Q: A proline stands where a strand gives way to a helix in this site on a RelE/ParE family toxin from Gemmatimonadota, a type II toxin-antitoxin protein. The binder is an antibody Fv.

Target: MRGKRIELEFIYTPLFERSIKGLLDDEAMRLVERLLLEAPETGNVVAGTGGVRKIRVGLPGRGKRGGGRVIYFYVAVRSRIYFLLGYAKNRAVDLTPLEKRVLRTLASQLQREE

Starting design: VH: EVQLEESGGGLVTPGGSLRLSCAASGYSISDYSNSWVRQTPEKRLEWVAFINKQGNIKSYPDTVKGRFTISRDDAKNTLYLQMSSLQSEDTAMYYCTRDTVTGFDYWGRGTTLTVSS VL: QAVVTQESALTTSPGETVTLTCRSSTGAVSDLHFANWVQEKPDHLFTGLIGATDNRMAGVPVRFSGSLIGGKAALTITGAQTEDEAIYFCALLSGLRFVFGGGTKLTVL

In silico complex, binder last:
Amino acid sequence: MRGKRIELEFIYTPLFERSIKGLLDDEAMRLVERLLLEAPETGNVVAGTGGVRKIRVGLPGRGKRGGGRVIYFYVAVRSRIYFLLGYAKNRAVDLTPLEKRVLRTLASQLQREE
Amino acid sequence: EVQLEESGGGLVTPGGSLRLSCAASGYSISDYSNSWVRQTPEKRLEWVAFINKQGNIKSYPDTVKGRFTISRDDAKNTLYLQMSSLQSEDTAMYYCTRDTVTGFDYWGRGTTLTVSS
Amino acid sequence: QAVVTQESALTTSPGETVTLTCRSSTGAVSDLHFANWVQEKPDHLFTGLIGATDNRMAGVPVRFSGSLIGGKAALTITGAQTEDEAIYFCALLSGLRFVFGGGTKLTVL
């Protein structure tokens, strides 16, 4: 049972929207948003990215083979979650150094936008 | 047919203000991100404002630091660029462009801003 | 801050294949840079050609193709035509922003 209601603004970055085309549908994202409303810090911090987090997304009816990953940036003082990148588990096991640099750049810009 | 039509350009003295408009037709402006891009007299393209599909991210380069504001009116299907504290370096042809998940597919014909005394 | 660099000018002939390149100062260009190619023709007519590295936009002739070559984005025109004489800009996504190159003037003689 929920002990409190968290008011969060979910913000879809251009990189995220481009990355999830054909991968994550609206239903999957509703589930992700509900998870993050309950526990915005549930995802593990990705080293070298300036504080972005990663969670696994299970897709209903797809089983474990259809799982994806969602990379997000939680800014508690602004009550905001920025979705940064989505990808399939079977693409790469982990984020590459290039991908981490892309995420660090995006997170840095988002922080400067206040 | 998707079309973007900029308007509101003109001659302004330094320190002045002006609002550009971009009327979109053939699609709903809230279904895409949008940008303002300017072409300087030296023929360089510079991105100057971005608004995401949700309307809750707006981004600007340091060169227009708090002087430019992008906004949109979904009911009028129109994108705006409010510009204040204009400088001679802001002289350019200003374009609005539709930003799809793949990239900039449609551009307007542009509207000219000249900042001069 | 990324600087995006293109050839300033290239010359080709009708029927020839020509490739324009787009380089980033921050390192190799990847699909996450969502490279765009935009054509400018006289009287400020801008047309999007390619987005997301290799996606040809609607109505763009099949002779235009996009790719990644050697850590650069590339626009290839296979069988150039005289109407392809134009300035070609690339843009690369960096964070929230596309950064434009200086443009390549293509002359078709």

How should I read what follows?

A: Every structure and binding change here is a computed prediction, with none observed experimentally. Numbering runs sequentially along each chain. Binder residues are marked heavy or light, and the others, such as that proline, Pro14, belong to the target. Each step is compared with the incumbent, the best design so far.

Q: What does light Gly95→Leu do in CDR-L3?

A: It is predicted to be very damaging. The glycine just grazes the target's Thr105, Leu106 and Gln109, and with leucine the complex cannot be reliably modelled. There may be no room for a side chain so near that helix, or the loop may need glycine's flexibility.

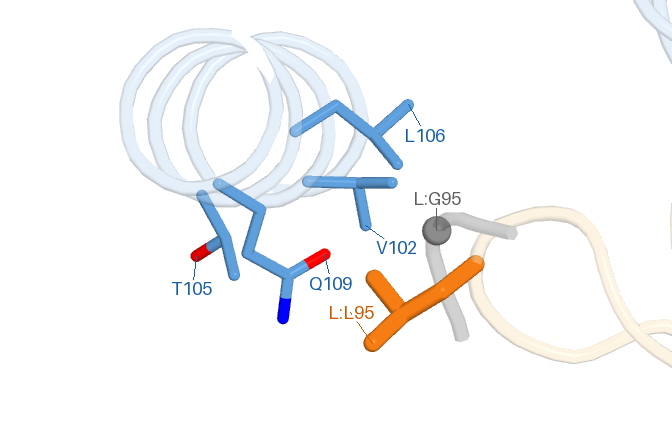
Light Gly95→Leu beside Val102, Thr105, Leu106 and Gln109, with the old side chain gray, the new one orange and target residues blue. Dashes in these pictures mark polar contacts in a single prediction; some don't hold up in repeat predictions, and the text doesn't count them.

Q: And heavy Asn52→Phe, in CDR-H2?

A: The predicted effect is strongly negative. Asparagine hydrogen-bonds to the backbone of Tyr12, while the variant has no dependable placement. A phenyl ring cannot make that bond and probably crowds the strand.

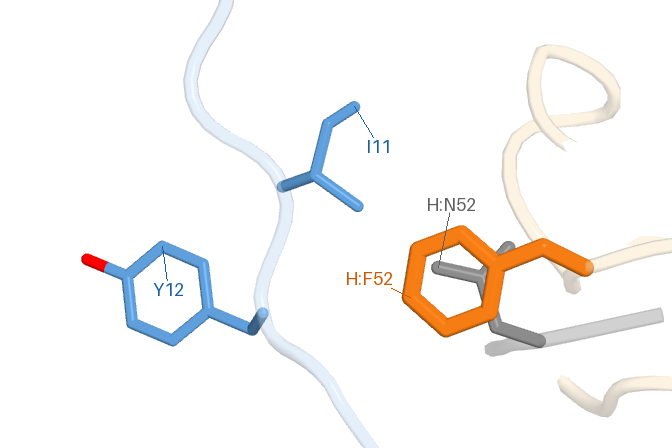
Heavy Asn52→Phe near the target's Ile11 and Tyr12.

Q: How does light Arg97→Lys fare in CDR-L3?

A: It is expected to hurt badly. Arginine forms a salt bridge with Glu113, though it also lies near the like-charged Arg112. Lysine keeps the positive charge, yet the binding arrangement becomes uncertain, so charge alone does not account for the result.

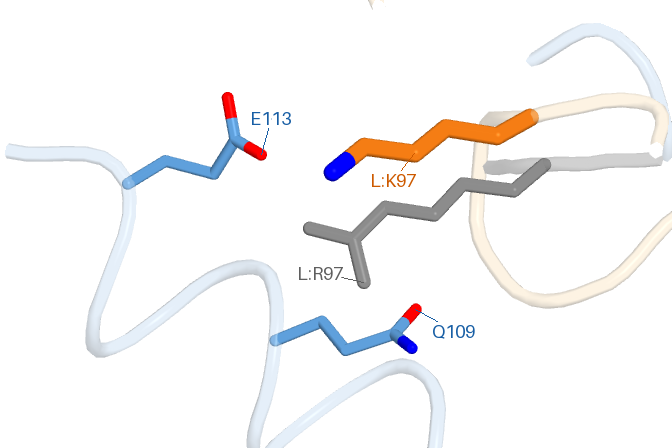
Light Arg97→Lys near the target's Gln109 and Glu113.

Q: What about heavy Val101→Trp in CDR-H3 with light Leu32→Gln in CDR-L1?

A: The pair is predicted to be highly damaging. The valine rests against Arg18 and Lys21, its backbone hydrogen-bonding to Arg18, and the leucine lies against Glu99 and Val102. No trustworthy complex emerges for the variant. Tryptophan's bulk or glutamine's polarity could be responsible, but this step cannot separate them.

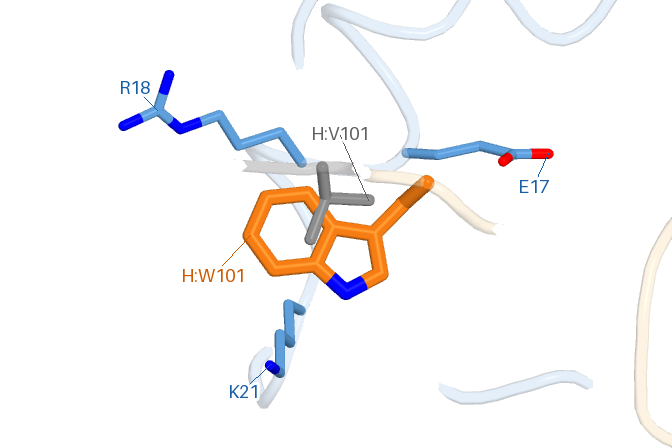
Heavy Val101→Trp near the target's Glu17, Arg18 and Lys21.

Q: What happens with light Arg97→Leu?

A: It is predicted to be tolerated, with no real gain, so the incumbent stays. Leucine only brushes Gln109, and light Leu96 loses contact with Pro14. The Glu113 salt bridge goes, but so does the like-charge pairing with Arg112, and these may offset each other.

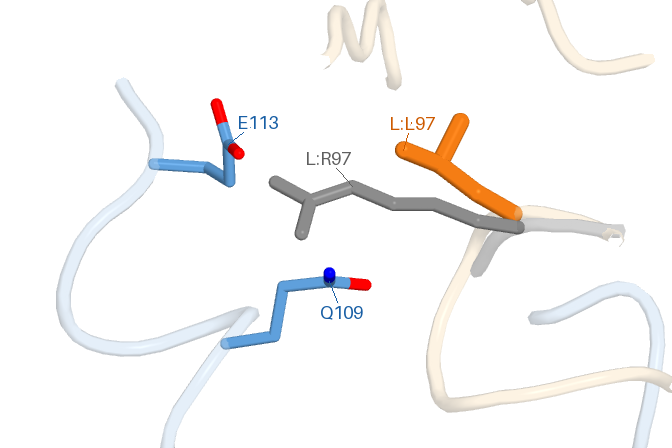
Light Arg97→Leu near the target's Gln109 and Glu113.

Q: And heavy Asp99→Pro, in CDR-H3?

A: The predicted effect is large and negative. Aspartate makes a salt bridge with Arg18, and without it the antibody's position is unresolved. Proline removes the charge and constrains the backbone, and either could matter.

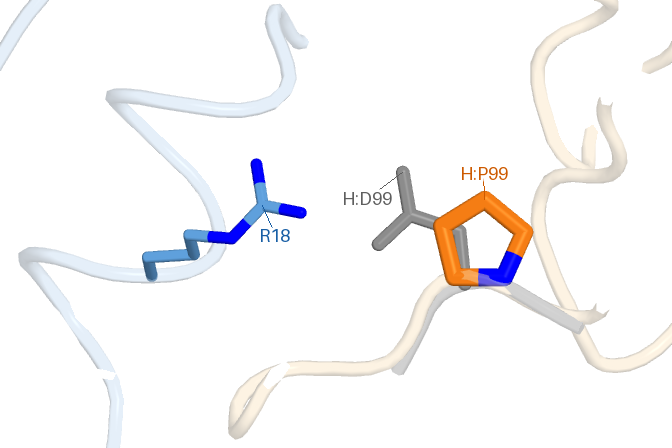
Heavy Asp99→Pro, laid onto the earlier design's pose, near the target's Arg18.

Q: What comes of light Gly95→Pro together with light Leu96→Ile?

A: They are expected to hurt severely. Beside the lightly touching glycine, the leucine nestles against Pro14, Leu106 and Leu110, and its backbone hydrogen-bonds to Gln109. The variant yields no convincing complex. A rigid proline and a beta-branched isoleucine could each distort the loop, so neither takes the blame alone.

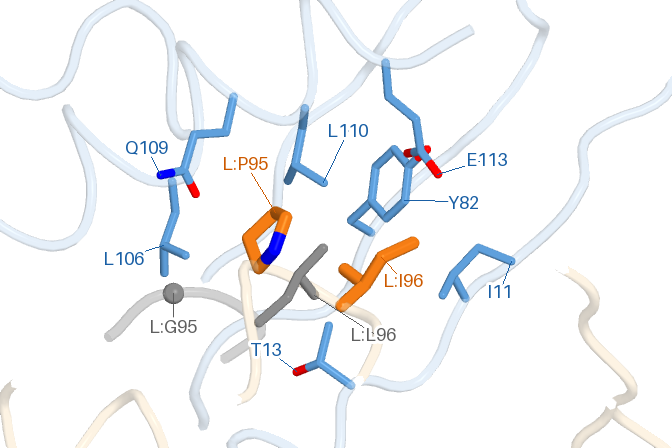
Light Gly95→Pro and Leu96→Ile, with target residues including Leu106, Gln109 and Leu110.

Q: And light Arg97→Ile?

A: This is predicted to be damaging, though less so than lysine. Arginine's salt bridge is no longer possible, and the docking is unreliable. Leucine gives up that bridge too, so isoleucine's branching near the backbone is a more plausible cause.

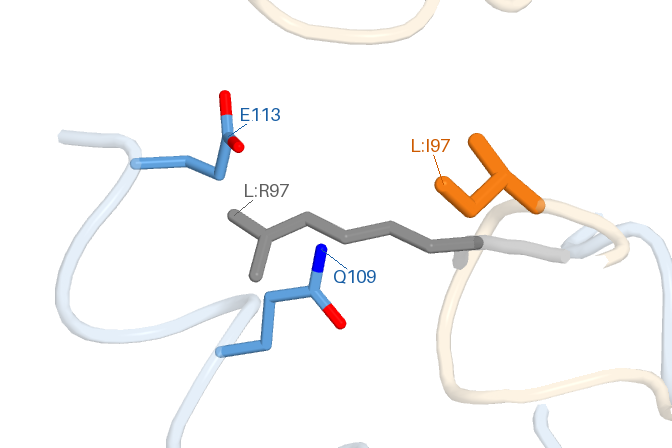
Light Arg97→Ile near the target's Gln109 and Glu113.

Q: What does heavy Ile57→Leu do in CDR-H2?

A: It is predicted to be highly advantageous, and the variant becomes the incumbent. Both side chains lie against Ile11 and Thr13. The gains appear elsewhere: light Leu32 reaches Leu15, light Leu93 meets Pro14, and light Leu96 settles against Gln109. Moving the branch point outward may let the whole antibody seat more snugly.

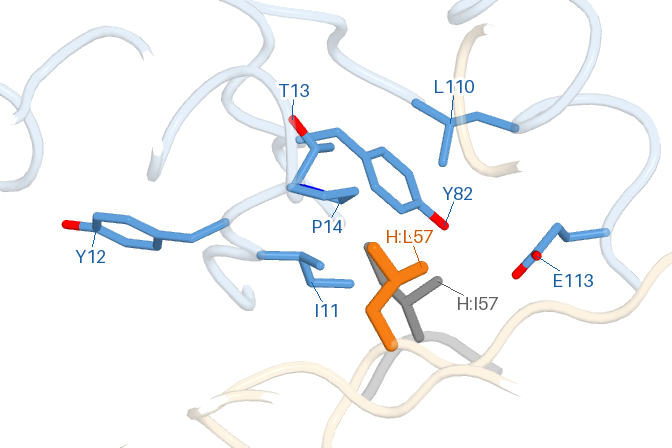
Heavy Ile57→Leu, with target residues including Ile11, Thr13 and Pro14.

Q: On that background, what about light Arg97→Gly?

A: The predicted effect is about neutral, and the mutation is not kept. Here arginine leans on Gln109 near Arg112, without its salt bridge, whereas glycine makes no lasting contact. Heavy Thr102 picks up Lys21, but light Leu32 loses Leu15 and Leu85, and light Ser94 loses its backbone bond to Gln109. The arginine seems dispensable.

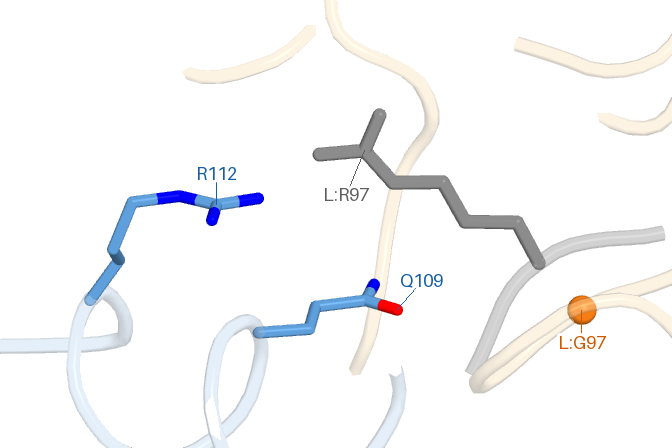
Light Arg97→Gly near the target's Gln109 and Arg112.

Q: How does light Leu93→Phe fare in CDR-L3?

A: It is expected to hurt. Both residues touch Pro14 and Leu15, so the contacts do not explain why. The larger, flat ring may simply fit less well.

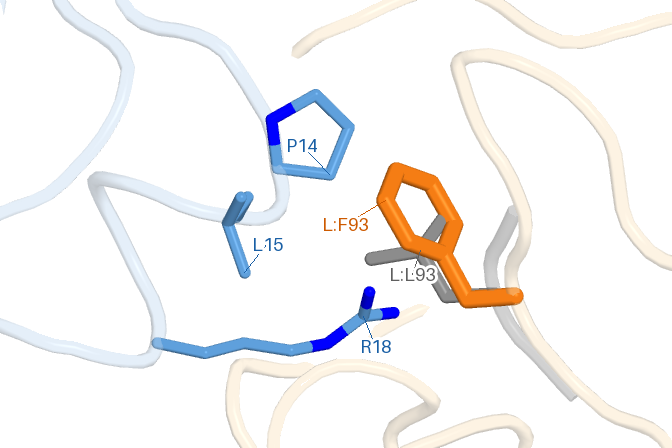
Light Leu93→Phe near the target's Pro14, Leu15 and Arg18.

Q: And heavy Leu57→Met with light Leu96→Val?

A: Their predicted effect is negative. Methionine keeps Ile11 and Thr13 and adds Pro14. The shorter valine loses Pro14 while holding Leu106, Gln109 and Leu110, and heavy Asn56 slips off Ile11. Looser packing is plausible, but neither mutation is isolated.

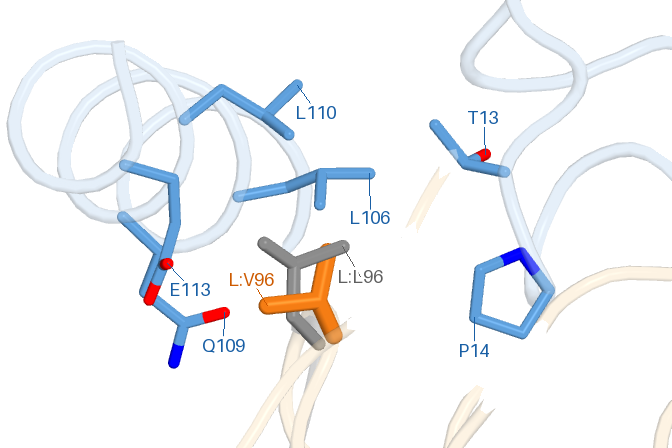
Light Leu96→Val, with target residues including Pro14, Leu106, Gln109 and Leu110.

Q: What about light Ser30→Val, in CDR-L1?

A: It is expected to help, and it joins heavy Leu57 in the incumbent. Serine hardly reaches Leu98, while valine sits against it. A nonpolar side chain probably covers that leucine better than a hydroxyl does.

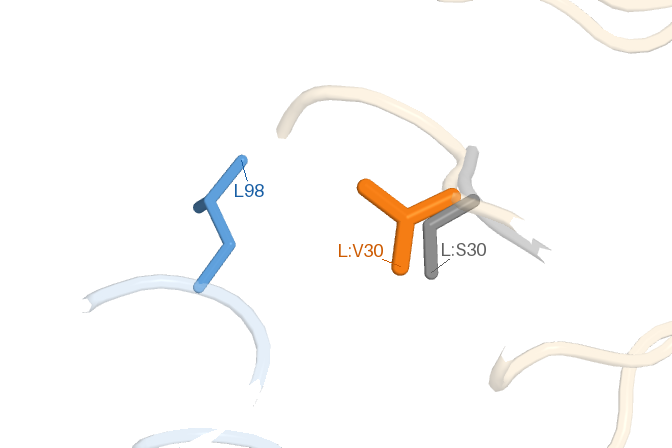
Light Ser30→Val near the target's Leu98.

Q: What follows from heavy Thr100→Ser and heavy Val101→Ser, in CDR-H3?

A: Together they are predicted to be advantageous, and both are carried forward. Threonine's faint contact with Arg18 disappears, and position 101 lets go of Arg18 but keeps Lys21. Light His33 gains Val102, light Phe98 leaves Arg18, and light Arg97 is no longer close to Arg112. Small polar residues may suit this charged patch, or eased repulsion may contribute. Neither serine can be credited separately.

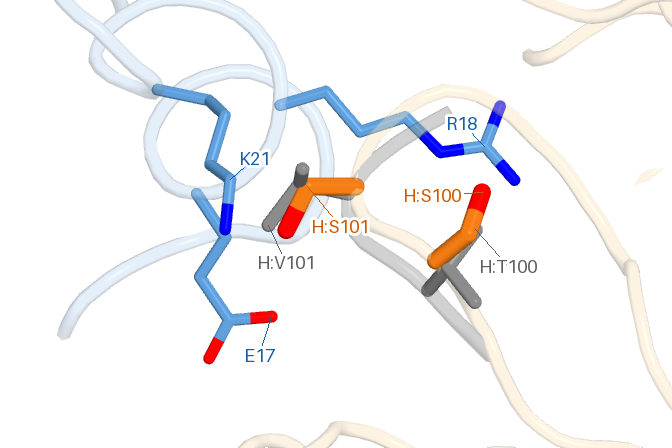
Heavy Thr100→Ser and Val101→Ser near the target's Glu17, Arg18 and Lys21.

Q: And light Ser94→Glu, in CDR-L3?

A: It is predicted to be tolerated without benefit, so the incumbent stands. Either residue hydrogen-bonds to Gln109 through its backbone, which may be why the side chain matters little. Light His33 loses its contact with Val102.

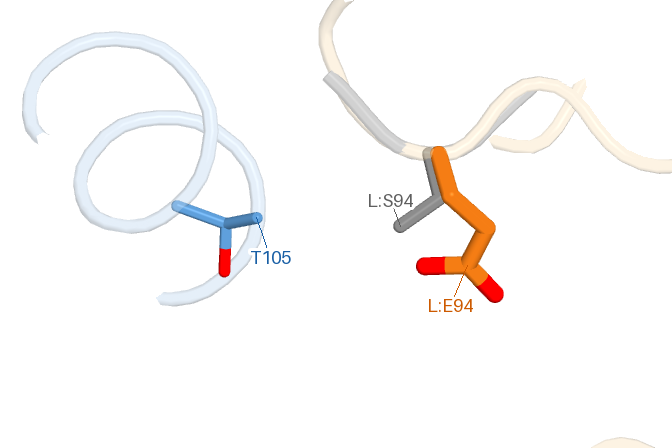
Light Ser94→Glu near the target's Thr105.

Q: Which design comes out best?

A: The one carrying heavy Ile57→Leu, Thr100→Ser and Val101→Ser with light Ser30→Val. Its predicted binding is far better than the start's, and its interface is modelled with confidence.

Final design: VH: EVQLEESGGGLVTPGGSLRLSCAASGYSISDYSNSWVRQTPEKRLEWVAFINKQGNLKSYPDTVKGRFTISRDDAKNTLYLQMSSLQSEDTAMYYCTRDSSTGFDYWGRGTTLTVSS VL: QAVVTQESALTTSPGETVTLTCRSSTGAVVDLHFANWVQEKPDHLFTGLIGATDNRMAGVPVRFSGSLIGGKAALTITGAQTEDEAIYFCALLSGLRFVFGGGTKLTVL

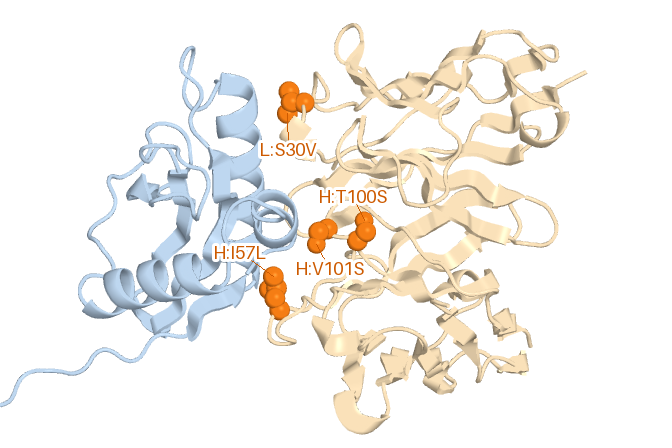
The final complex, with the target pale blue, the binder pale orange and side chains that differ from the start as orange spheres.

Q: So what does this target want from a binder?

A: The predictions favor polar groups along its strand, where heavy Asn52, Gln54 and Asn56 hydrogen-bond to the backbone of Phe10 and Tyr12, with leucine at heavy 57 covering Ile11 and Thr13. Around Pro14 and Leu15 they favor nonpolar side chains: heavy Phe50 and light Phe34, Leu93 and Leu96, the last also reaching Leu106 and Leu110. Light Val30 and Leu32 extend that cover to Leu98 and Val102.

Among the charges, heavy Asp99 pairs with Arg18 and heavy Lys65 with Glu113, while the serine pair at heavy 100 and 101 is preferred near Lys21. Light 94 accepts glutamate, and light 97 accepts leucine or glycine, though lysine and isoleucine fare poorly there.

The predictions argue against phenylalanine at heavy 52 or light 93, proline at heavy 99 and leucine in place of light Gly95. They also caution against assuming that similar side chains are interchangeable, since even isoleucine and leucine give very different modelled results.